Designing a nanobody against an SseB N-terminal domain protein

This site poses a problem of mixed chemistry. Aromatic and aliphatic side chains lie among charged residues and exposed backbone, so a binder has to cover nonpolar surface without leaving buried polar groups unpaired. The target was an SseB N-terminal domain-containing protein from Pseudomonadota, and the binder was a nanobody. Every structure and every statement about binding here comes from computational prediction, not measurement.

Target sequence: MDEDQAKIIHALFSQPENIYSLLWWGDPEDNKINARSFIINGHDSIPIFAHESEAKSQIAGSGFEKDLVSVKPALLAAILQGMDYAILNPGGSRPIQFKTCAVAQYAENN

Starting nanobody: QVQLQESGGGLVQAGGSLRLSCAASGSSIRNLLAGWYRQAPGKQREFVAISYRGDSAYAGSVKGRFTISRDNAKNTVYLQMNSLEPEDTAVYYCNVRKEGRNYWGQGTQVTVSA

A model of the two together, with the target as the first chain:
Amino acid sequence: MDEDQAKIIHALFSQPENIYSLLWWGDPEDNKINARSFIINGHDSIPIFAHESEAKSQIAGSGFEKDLVSVKPALLAAILQGMDYAILNPGGSRPIQFKTCAVAQYAENN
Amino acid sequence: QVQLQESGGGLVQAGGSLRLSCAASGSSIRNLLAGWYRQAPGKQREFVAISYRGDSAYAGSVKGRFTISRDNAKNTVYLQMNSLEPEDTAVYYCNVRKEGRNYWGQGTQVTVSA
């Protein structure tokens, strides 16, 4: 895990009352309950938003508006288990894509 | 393997309340992602609520009316449903995720009459 990813993971998970937005959907017919993900920069990535208003702006008209949920860091970490990538604030001025395996590594060390 | 058994469904008038229970066996749910989903006739199963440890998230249509909770000592997940509306009529399913696998209960019917 590089230094920049470690800083992002720490920022996301060090304040347990922070609130993030993501798209949560269930498709129980294929036995999957997943956060929605998209190919971003060549990687299947879960979009995470630091502010709900930015999430709503980015997904307006998409049909995914009903999937938007607000989660605290512990629930976010559980959601990210088993996924490859996440991207913080896609469509923002500084989107940050990271490997989700780093989240489990952070939890073990902290 | 995890086995889940839902209970607490029934017929209730609009504005009423119900509490659903999901008893788990075969594994502790303490560190598992657990949730409630519902399916109305002719529709896809939809998300209602999820919980992990002390945190929870809700579908927009139930936020403020429904509360997911846990009793780890009883290995049970609950869904408190208040201010019920006819649109809440569905079969409600409990789910837990363990080691990348989803486990489901058989479902419990909730019917909300006008």
């Amino acid at each position: 895990m590089d230094e920049d990813q470690a800083k992002i993971i720490h920022a996301l998970f060090s304040q347990p009352e922070n609130i993030y937005s993501l798209l949560w959907w269930g498709d129980p017919e294929d036995n999957k309950i997943n956060a929605r993900s998209f190919i971003i920069n060549g990687h299947d990535s879960i979009p995470i938003f630091a502010h709900e208003s930015e999430a709503k702006s980015q997904i307006a008209g998409s049909g995914f508006e009903k999937d938007l949920v607000s989660v605290k860091p512990a629930l976010l970490a559980a959601i990210l288990q088993g996924m490859d990538y996440a991207i913080l604030n896609p469509g923002g001025s500084r989107p940050i894509q990271f490997k989700t395996c780093a989240v489990a590594q952070y939890a073990e060390n902290n | 393997q995890v086995q889940l058994q839902e209970s607490g469904g029934g017929l209730v008038q609009a504005g009423g309340s119900l509490r659903l229970s999901c008893a788990a066996s075969g594994s502790s749910i303490r560190n598992l992602l657990a949730g409630w989903y519902r399916q109305a006739p002719g529709k896809q199963r939809e998300f209602v609520a999820i919980s992990y440890r002390g945190d929870s998230a809700y579908a927009g249509s139930v936020k403020g009316r429904f509360t997911i909770s846990r009793d780890n000592a009883k290995n049970t997940v609950y869904l408190q449903m208040n201010s019920l509306e006819p649109e809440d009529t569905a079969v409600y399913y409990c789910n837990v995720r363990k080691e990348g696998r989803n486990y489901w209960g058989q479902g419990t019917q909730v019917t909300v009459s006008a």

Numbering is sequential along each chain and follows no antibody scheme. In the starting model, the binder's L33, Y37, F47 and I50 gathered around target W24, while its CDR2 residues Y52 and D55 met the stretch from target K72 to A78. In CDR3, R97 and N102 hydrogen-bonded to the backbone of target I33 and N31, respectively. Framework residues R45 and W104 rested on target P28.

Each trial made replacements in the binder and was compared with the reference, the best design up to that point.

1. With D to F at position 55 and N to D at position 102, predicted binding moved sharply downward. D55 in CDR2 had lain against target K72, and N102 in CDR3 had bonded to the target backbone. The variant had no reliable pose, so its contacts could not be read. Losing an acid beside a lysine, or an amide able to donate a hydrogen bond, could each have been costly.

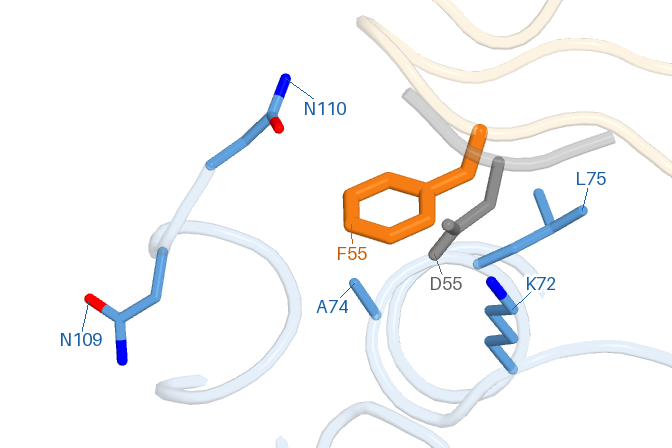
D to F at position 55 near target K72, A74 and L75, with the old side chain gray, the new one orange and target residues blue. Each close-up shows one of several predicted models, with close polar atoms joined by dashes; a bond that most other predictions lack is treated as absent in the text.

2. For A to M at position 34 and G to R at position 100, predicted binding was higher. Position 34 in CDR1 had no stable target contact before or after. In CDR3, where G100 had made none either, R100 formed a salt bridge with target D84, bonded to the Q81 backbone and lay against G82. Binder R97 also gained bonds to the backbone of target A78 and I79. A long, positive side chain suits an acid flanked by carbonyls, so R100 was the likelier cause, though it was not tested alone. Both replacements entered the reference.

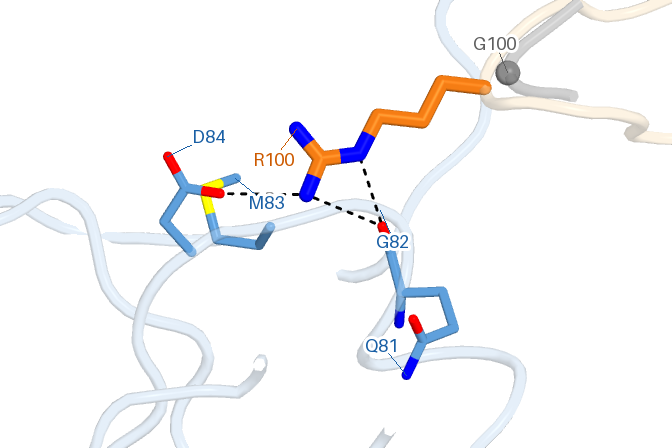
G to R at position 100, with target Q81, G82, M83 and D84.

3. The variant with I to R at position 50 and S to D at position 56 was predicted to perform far worse than the reference. In CDR2, I50 had sat against target W24, L75 and I79, while S56 only grazed the target. No dependable pose emerged. Placing a charge among those nonpolar side chains was a plausible cause.

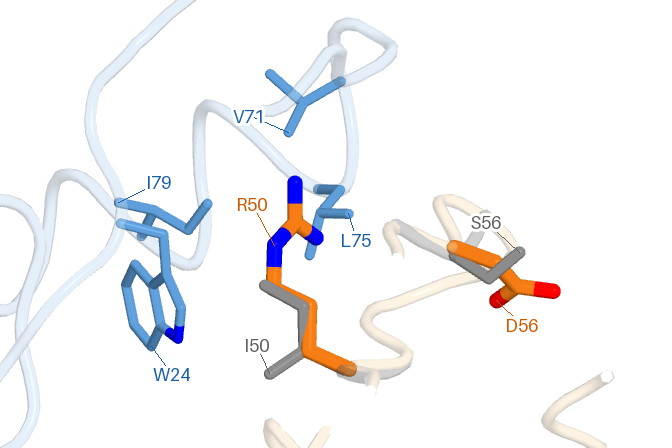
I to R at position 50 and S to D at position 56, laid onto the reference pose, with target W24, V71, L75 and I79.

4. When L to M at position 33 and R to N at position 100 were made, predicted recognition deteriorated. L33 in CDR1 had only brushed target W24 and L75, and M33 now reached A78 and I79. The short, neutral N100, however, gave up the salt bridge and backbone bond and merely skimmed target N31. Binder R97 lost its bonds to target A78 and I79 too, suggesting that the arginines had supported each other.

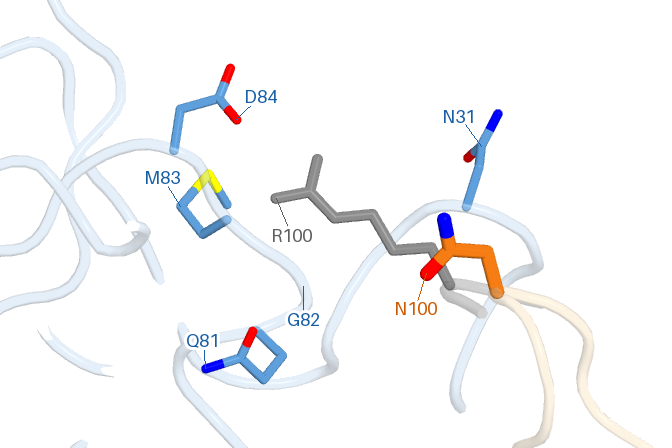
R to N at position 100, with target N31 and Q81 through D84.

5. Y to W at position 52 and A to F at position 57 sent predicted binding steeply downward. Y52 had covered target A74, L75 and A78 on a helix, and its CDR2 neighbor A57 had lightly touched target V69 to V71 and L75. The variant could not be placed with confidence, perhaps because the larger rings crowded this surface.

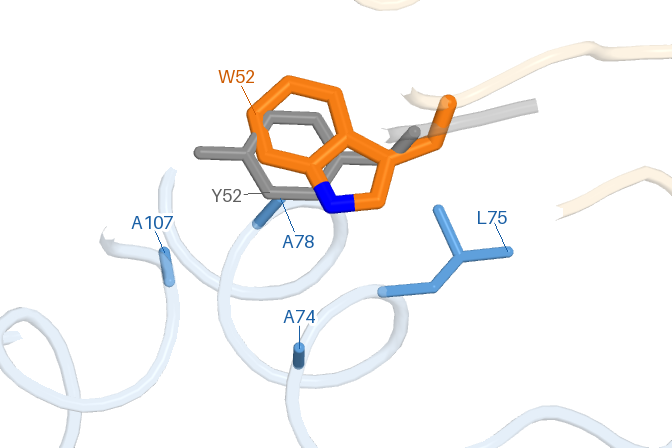
Y to W at position 52, with target A74, L75, A78 and A107.

6. For R to L at position 53 and R to L at position 97, computed binding was much lower. R53 in CDR2 had only grazed target N110, and L53 made no lasting contact. L97, whose side chain cannot donate hydrogen bonds, abandoned the backbone of target A78 and I79 and just brushed target I33. Position 97 therefore seemed the more important loss.

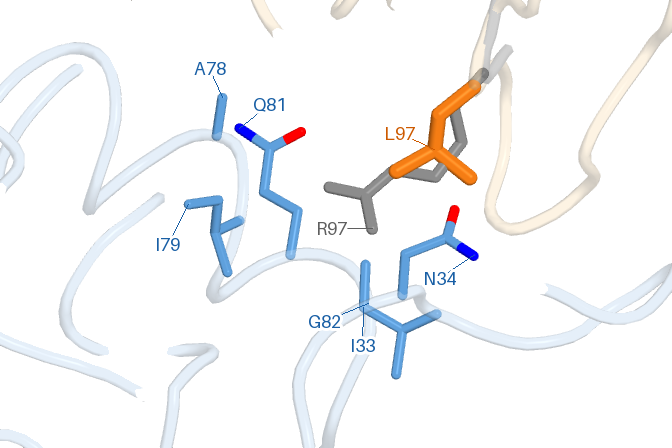
R to L at position 97, with target I33, N34, A78, I79, Q81 and G82.

7. The variant with L to F at position 33 and R to Y at position 97 performed worse than the reference in the prediction. F33 spread across target I33, L75, A78 and I79, and Y97 lay against target K32 and I33. The pose shifted, however, and the backbone bonds from binder positions 97 and 100 disappeared. Extra nonpolar contact apparently did not repay them.

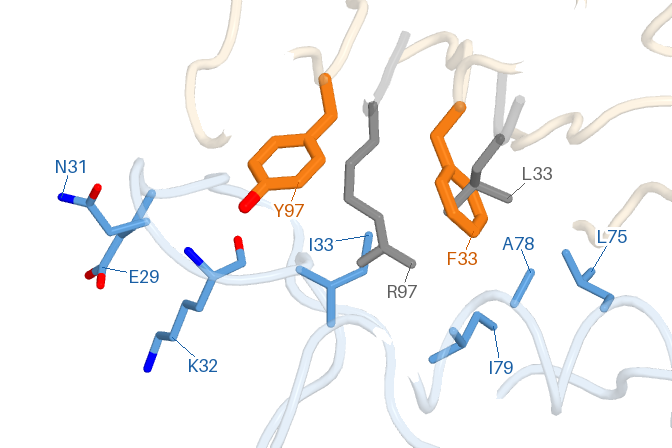
L to F at position 33 and R to Y at position 97, with target K32, I33, L75, A78 and I79.

8. With R to T at position 97 and R to S at position 100, predicted recognition deteriorated greatly. T97 had no stable contact, and S100 only skimmed target D30 to K32. Both can form hydrogen bonds, but they presumably lacked the reach and charge that had tied CDR3 to the target's carbonyls and D84.

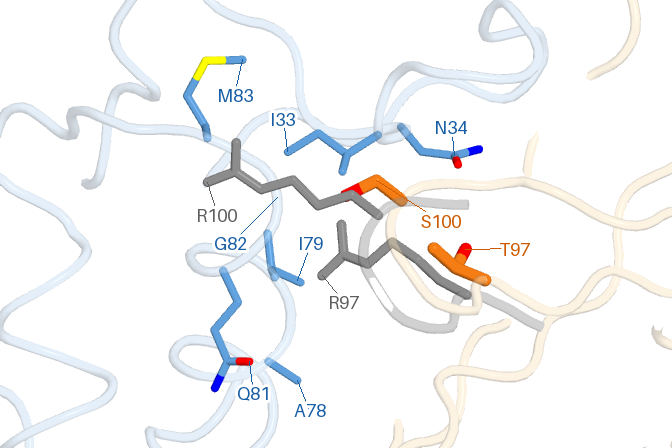
R to T at position 97 and R to S at position 100, with target I33, A78, I79, Q81 and G82.

9. After L to D at position 33 and S to A at position 56, the predicted direction was strongly downward. Both original residues had touched the target only lightly, and no reliable pose remained to explain the result. A carboxylate beside target W24 and L75 may have been costly to strip of water.

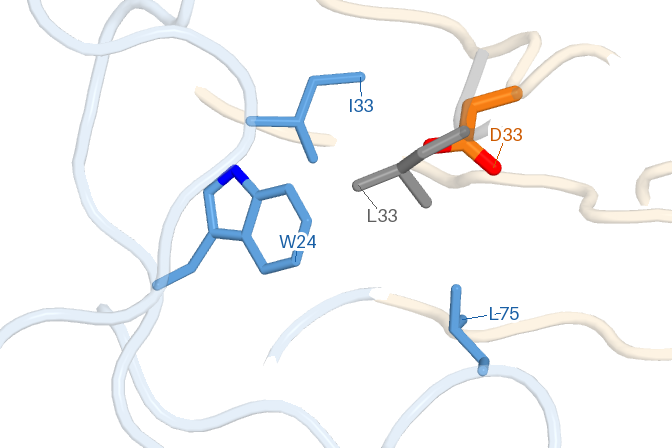
L to D at position 33, with target W24, I33 and L75.

10. For R to I at position 53 and D to L at position 55, modelled binding was far lower. R53 had been peripheral, but in this reference D55 lay against target K72 and L75 and bonded to the L75 backbone. The variant's pose was uncertain. Leucine is close to aspartate in shape but cannot accept that bond, which may have mattered.

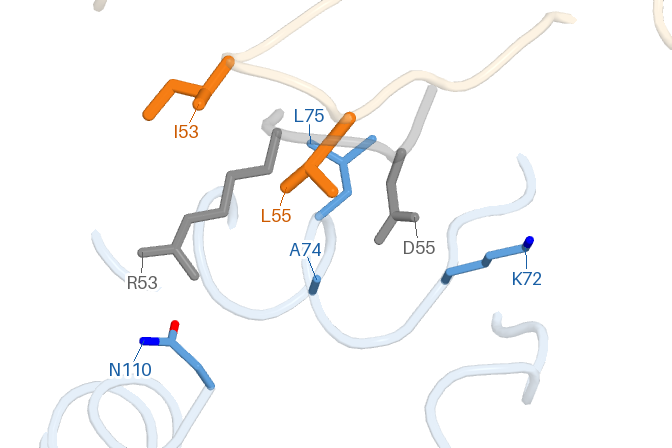
R to I at position 53 and D to L at position 55, with target K72, A74, L75 and N110.

11. The variant with I to R at position 50 and D to T at position 55 was predicted to fall far short of the reference. It had no trustworthy pose, as with the earlier R50 variant. It combined a charge in the nonpolar patch with the loss of the acid near target K72, and these effects could not be separated.

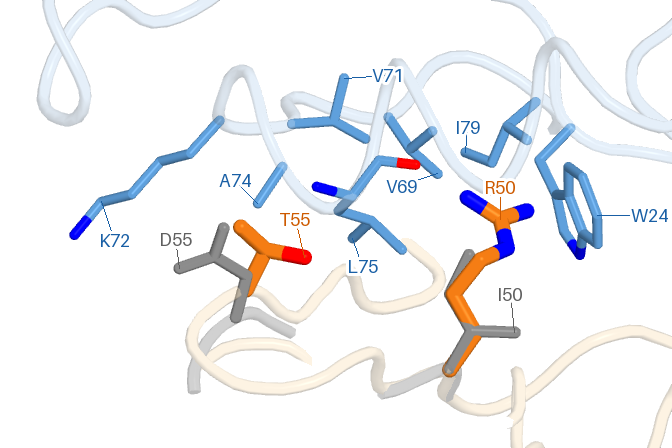
I to R at position 50 and D to T at position 55, laid onto the reference pose, with target W24, K72, L75 and I79.

12. When Y to F at position 52 and R to Y at position 100 were made, predicted recognition deteriorated sharply. F52 kept the tyrosine's helix contacts and added target A107, and binder R53 gained a bond to the target E108 backbone. Y100 still lay on target Q81 and G82, but without the backbone bond or salt bridge. This pointed to the arginine's polar interactions, although a role for the Y52 hydroxyl was not excluded.

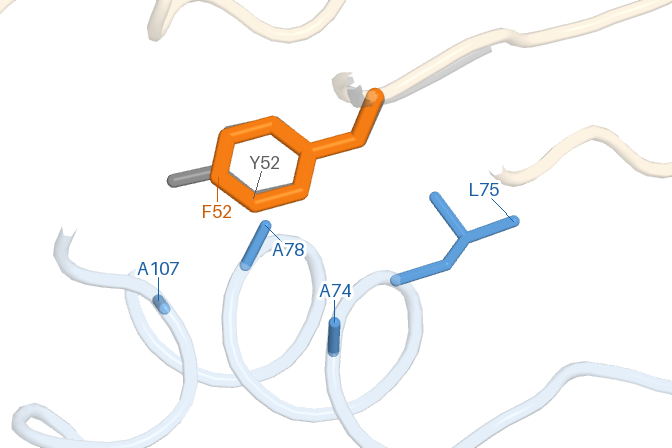
Y to F at position 52, with target A74, L75, A78 and A107.

13. L to F at position 33 and Y to W at position 52 took predicted binding far downward. F33 reached target L75, A78 and I79, while W52 kept L75 and A78 but left A74. Binder R97 lost its bond to target A78, and binder I50 and R45 lost target I79 and P28, respectively. The enlarged rings may have competed for the same helix face.

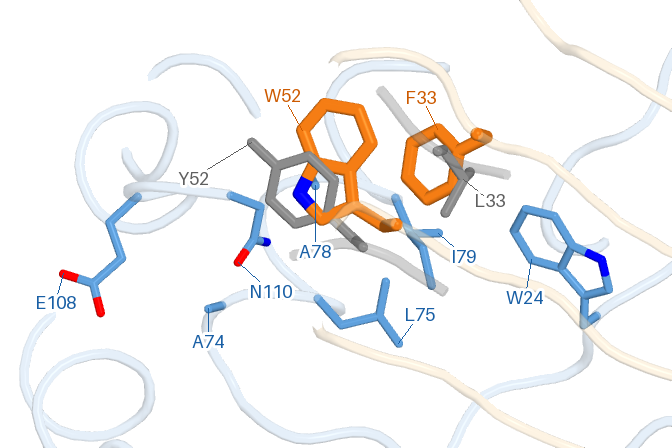
L to F at position 33 and Y to W at position 52, with target W24, A74, L75, A78 and I79.

14. For L to G at position 33 and I to L at position 50, predicted binding was much lower. Both original residues had faced target W24 and L75, and the variant found no dependable pose. Glycine may have left a gap or loosened CDR1, while leucine, though still nonpolar, branches differently from isoleucine.

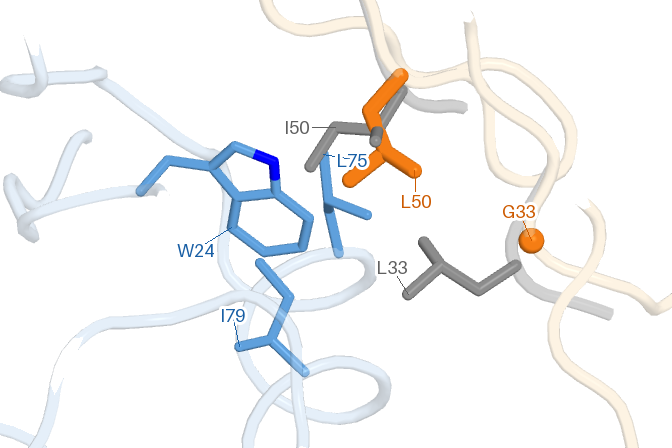
L to G at position 33 and I to L at position 50, with target W24, L75 and I79.

15. The variant with L to I at position 33 and D to A at position 55 was computed to perform worse than the reference. The new isoleucine met target A78 and I79, but A55 lost the backbone bond and the contact with target K72, only brushing L75. Binder R97 lost its bond to target A78 and gained one to the K32 backbone, and binder Y37 bonded to target N34. These new bonds apparently did not compensate.

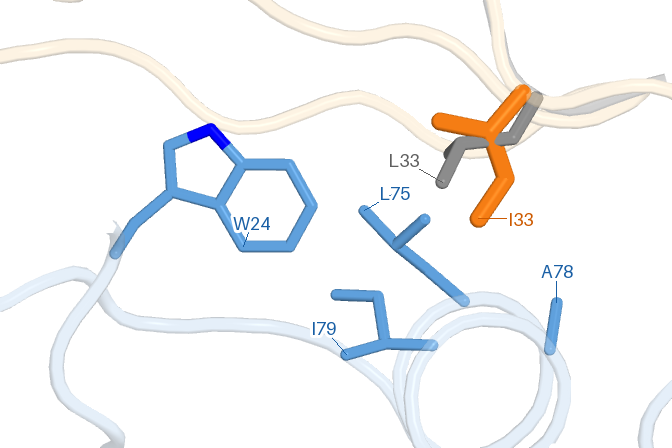
L to I at position 33, with target W24, L75, A78 and I79.

16. With S to N at position 56 and R to N at position 101, predicted recognition improved. N56 only grazed target L75, much as serine had, and position 101 in CDR3 had no stable contact either way. Elsewhere, binder D55 gained a bond to the target A74 backbone and binder L33 settled on target W24, while binder I50 left target I79. The replaced residues' own contacts did not explain the gain, which may have come through loop shape. Both replacements entered the reference.

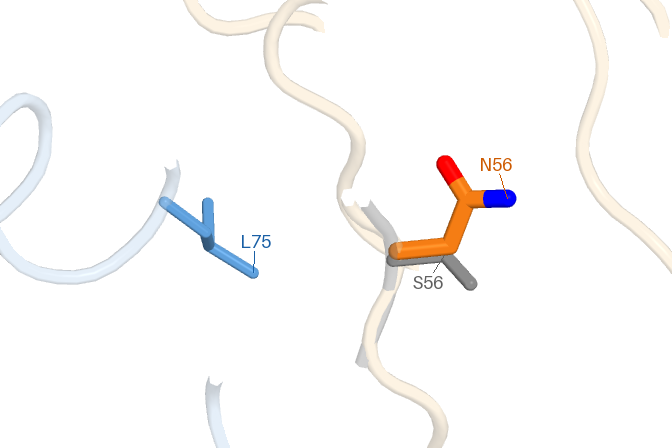
S to N at position 56, with target L75.

17. After R to H at position 97 and N to Q at position 102, predicted binding moved downward. In this reference, R97 bonded to target N34 as well as the A78 and I79 backbone. H97 kept the N34 bond and touched target W24, but lost the helix carbonyls. Q102 traded contact with target I33 for bonds to N34 and the K32 backbone. Where hydrogen bonds landed seemed to matter more than simply forming them.

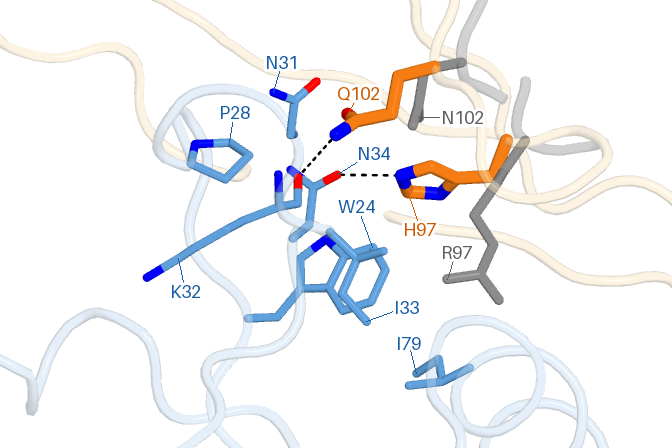
R to H at position 97 and N to Q at position 102, with target W24, K32, I33, N34 and I79.

18. For I to K at position 50 and Y to A at position 52, expected binding was far lower. No reliable pose was found. Lysine brought a charge to the position facing target W24 and L75, and alanine removed the ring that had covered target A74, L75 and A78. Either could have undone the nonpolar interface.

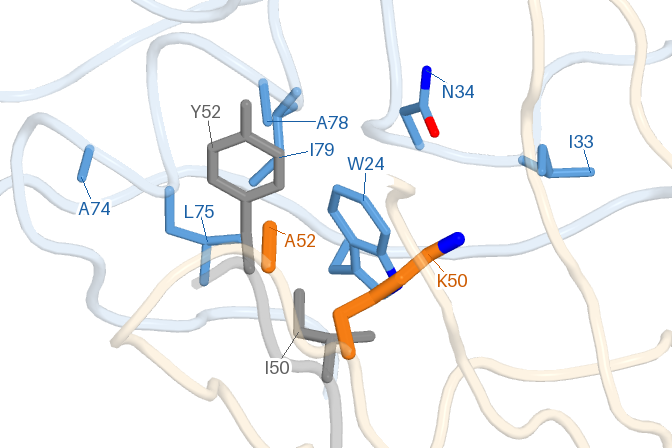
I to K at position 50 and Y to A at position 52, with target W24, A74, L75, A78 and I79.

The best design overall came from trial 16 and carried M34, N56, R100 and N101. It was predicted to bind far better than the start, with a confidently modelled interface.

Final nanobody: QVQLQESGGGLVQAGGSLRLSCAASGSSIRNLLMGWYRQAPGKQREFVAISYRGDNAYAGSVKGRFTISRDNAKNTVYLQMNSLEPEDTAVYYCNVRKERNNYWGQGTQVTVSA

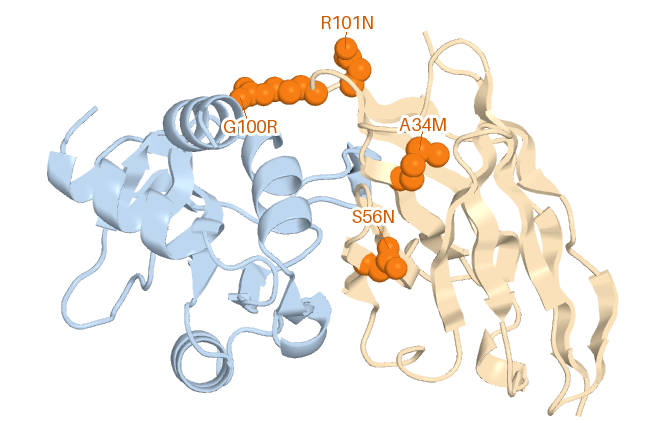
The final complex, with the target pale blue, the binder pale orange and the side chains that differ from the start as orange spheres.

The predictions favored a nonpolar center with polar anchors around it. In the final model, binder L33, Y37, F47 and I50 enclosed target W24, with Y37 also hydrogen-bonding to it. Binder Y52 covered the helix at target A74, L75 and A78, and binder R45, N102 and W104 rested on target W25 or I33. Leucine at 33, isoleucine at 50 and tyrosine at 52 were favored over every alternative tried.

The anchors called for a small acid at binder position 55, beside target K72 and bonded to the A74 and L75 backbone, and for arginines at 97 and 100. R97 reached target N34 and the A78 and I79 carbonyls, while R100 engaged the backbone of target Q81 and M83 and paired with D84.

Because replacements came in pairs, these preferences remain inferences. The predictions argued against charge at binder positions 33 and 50, larger rings at 33 and 52, and trading any of the polar anchors for more nonpolar contact.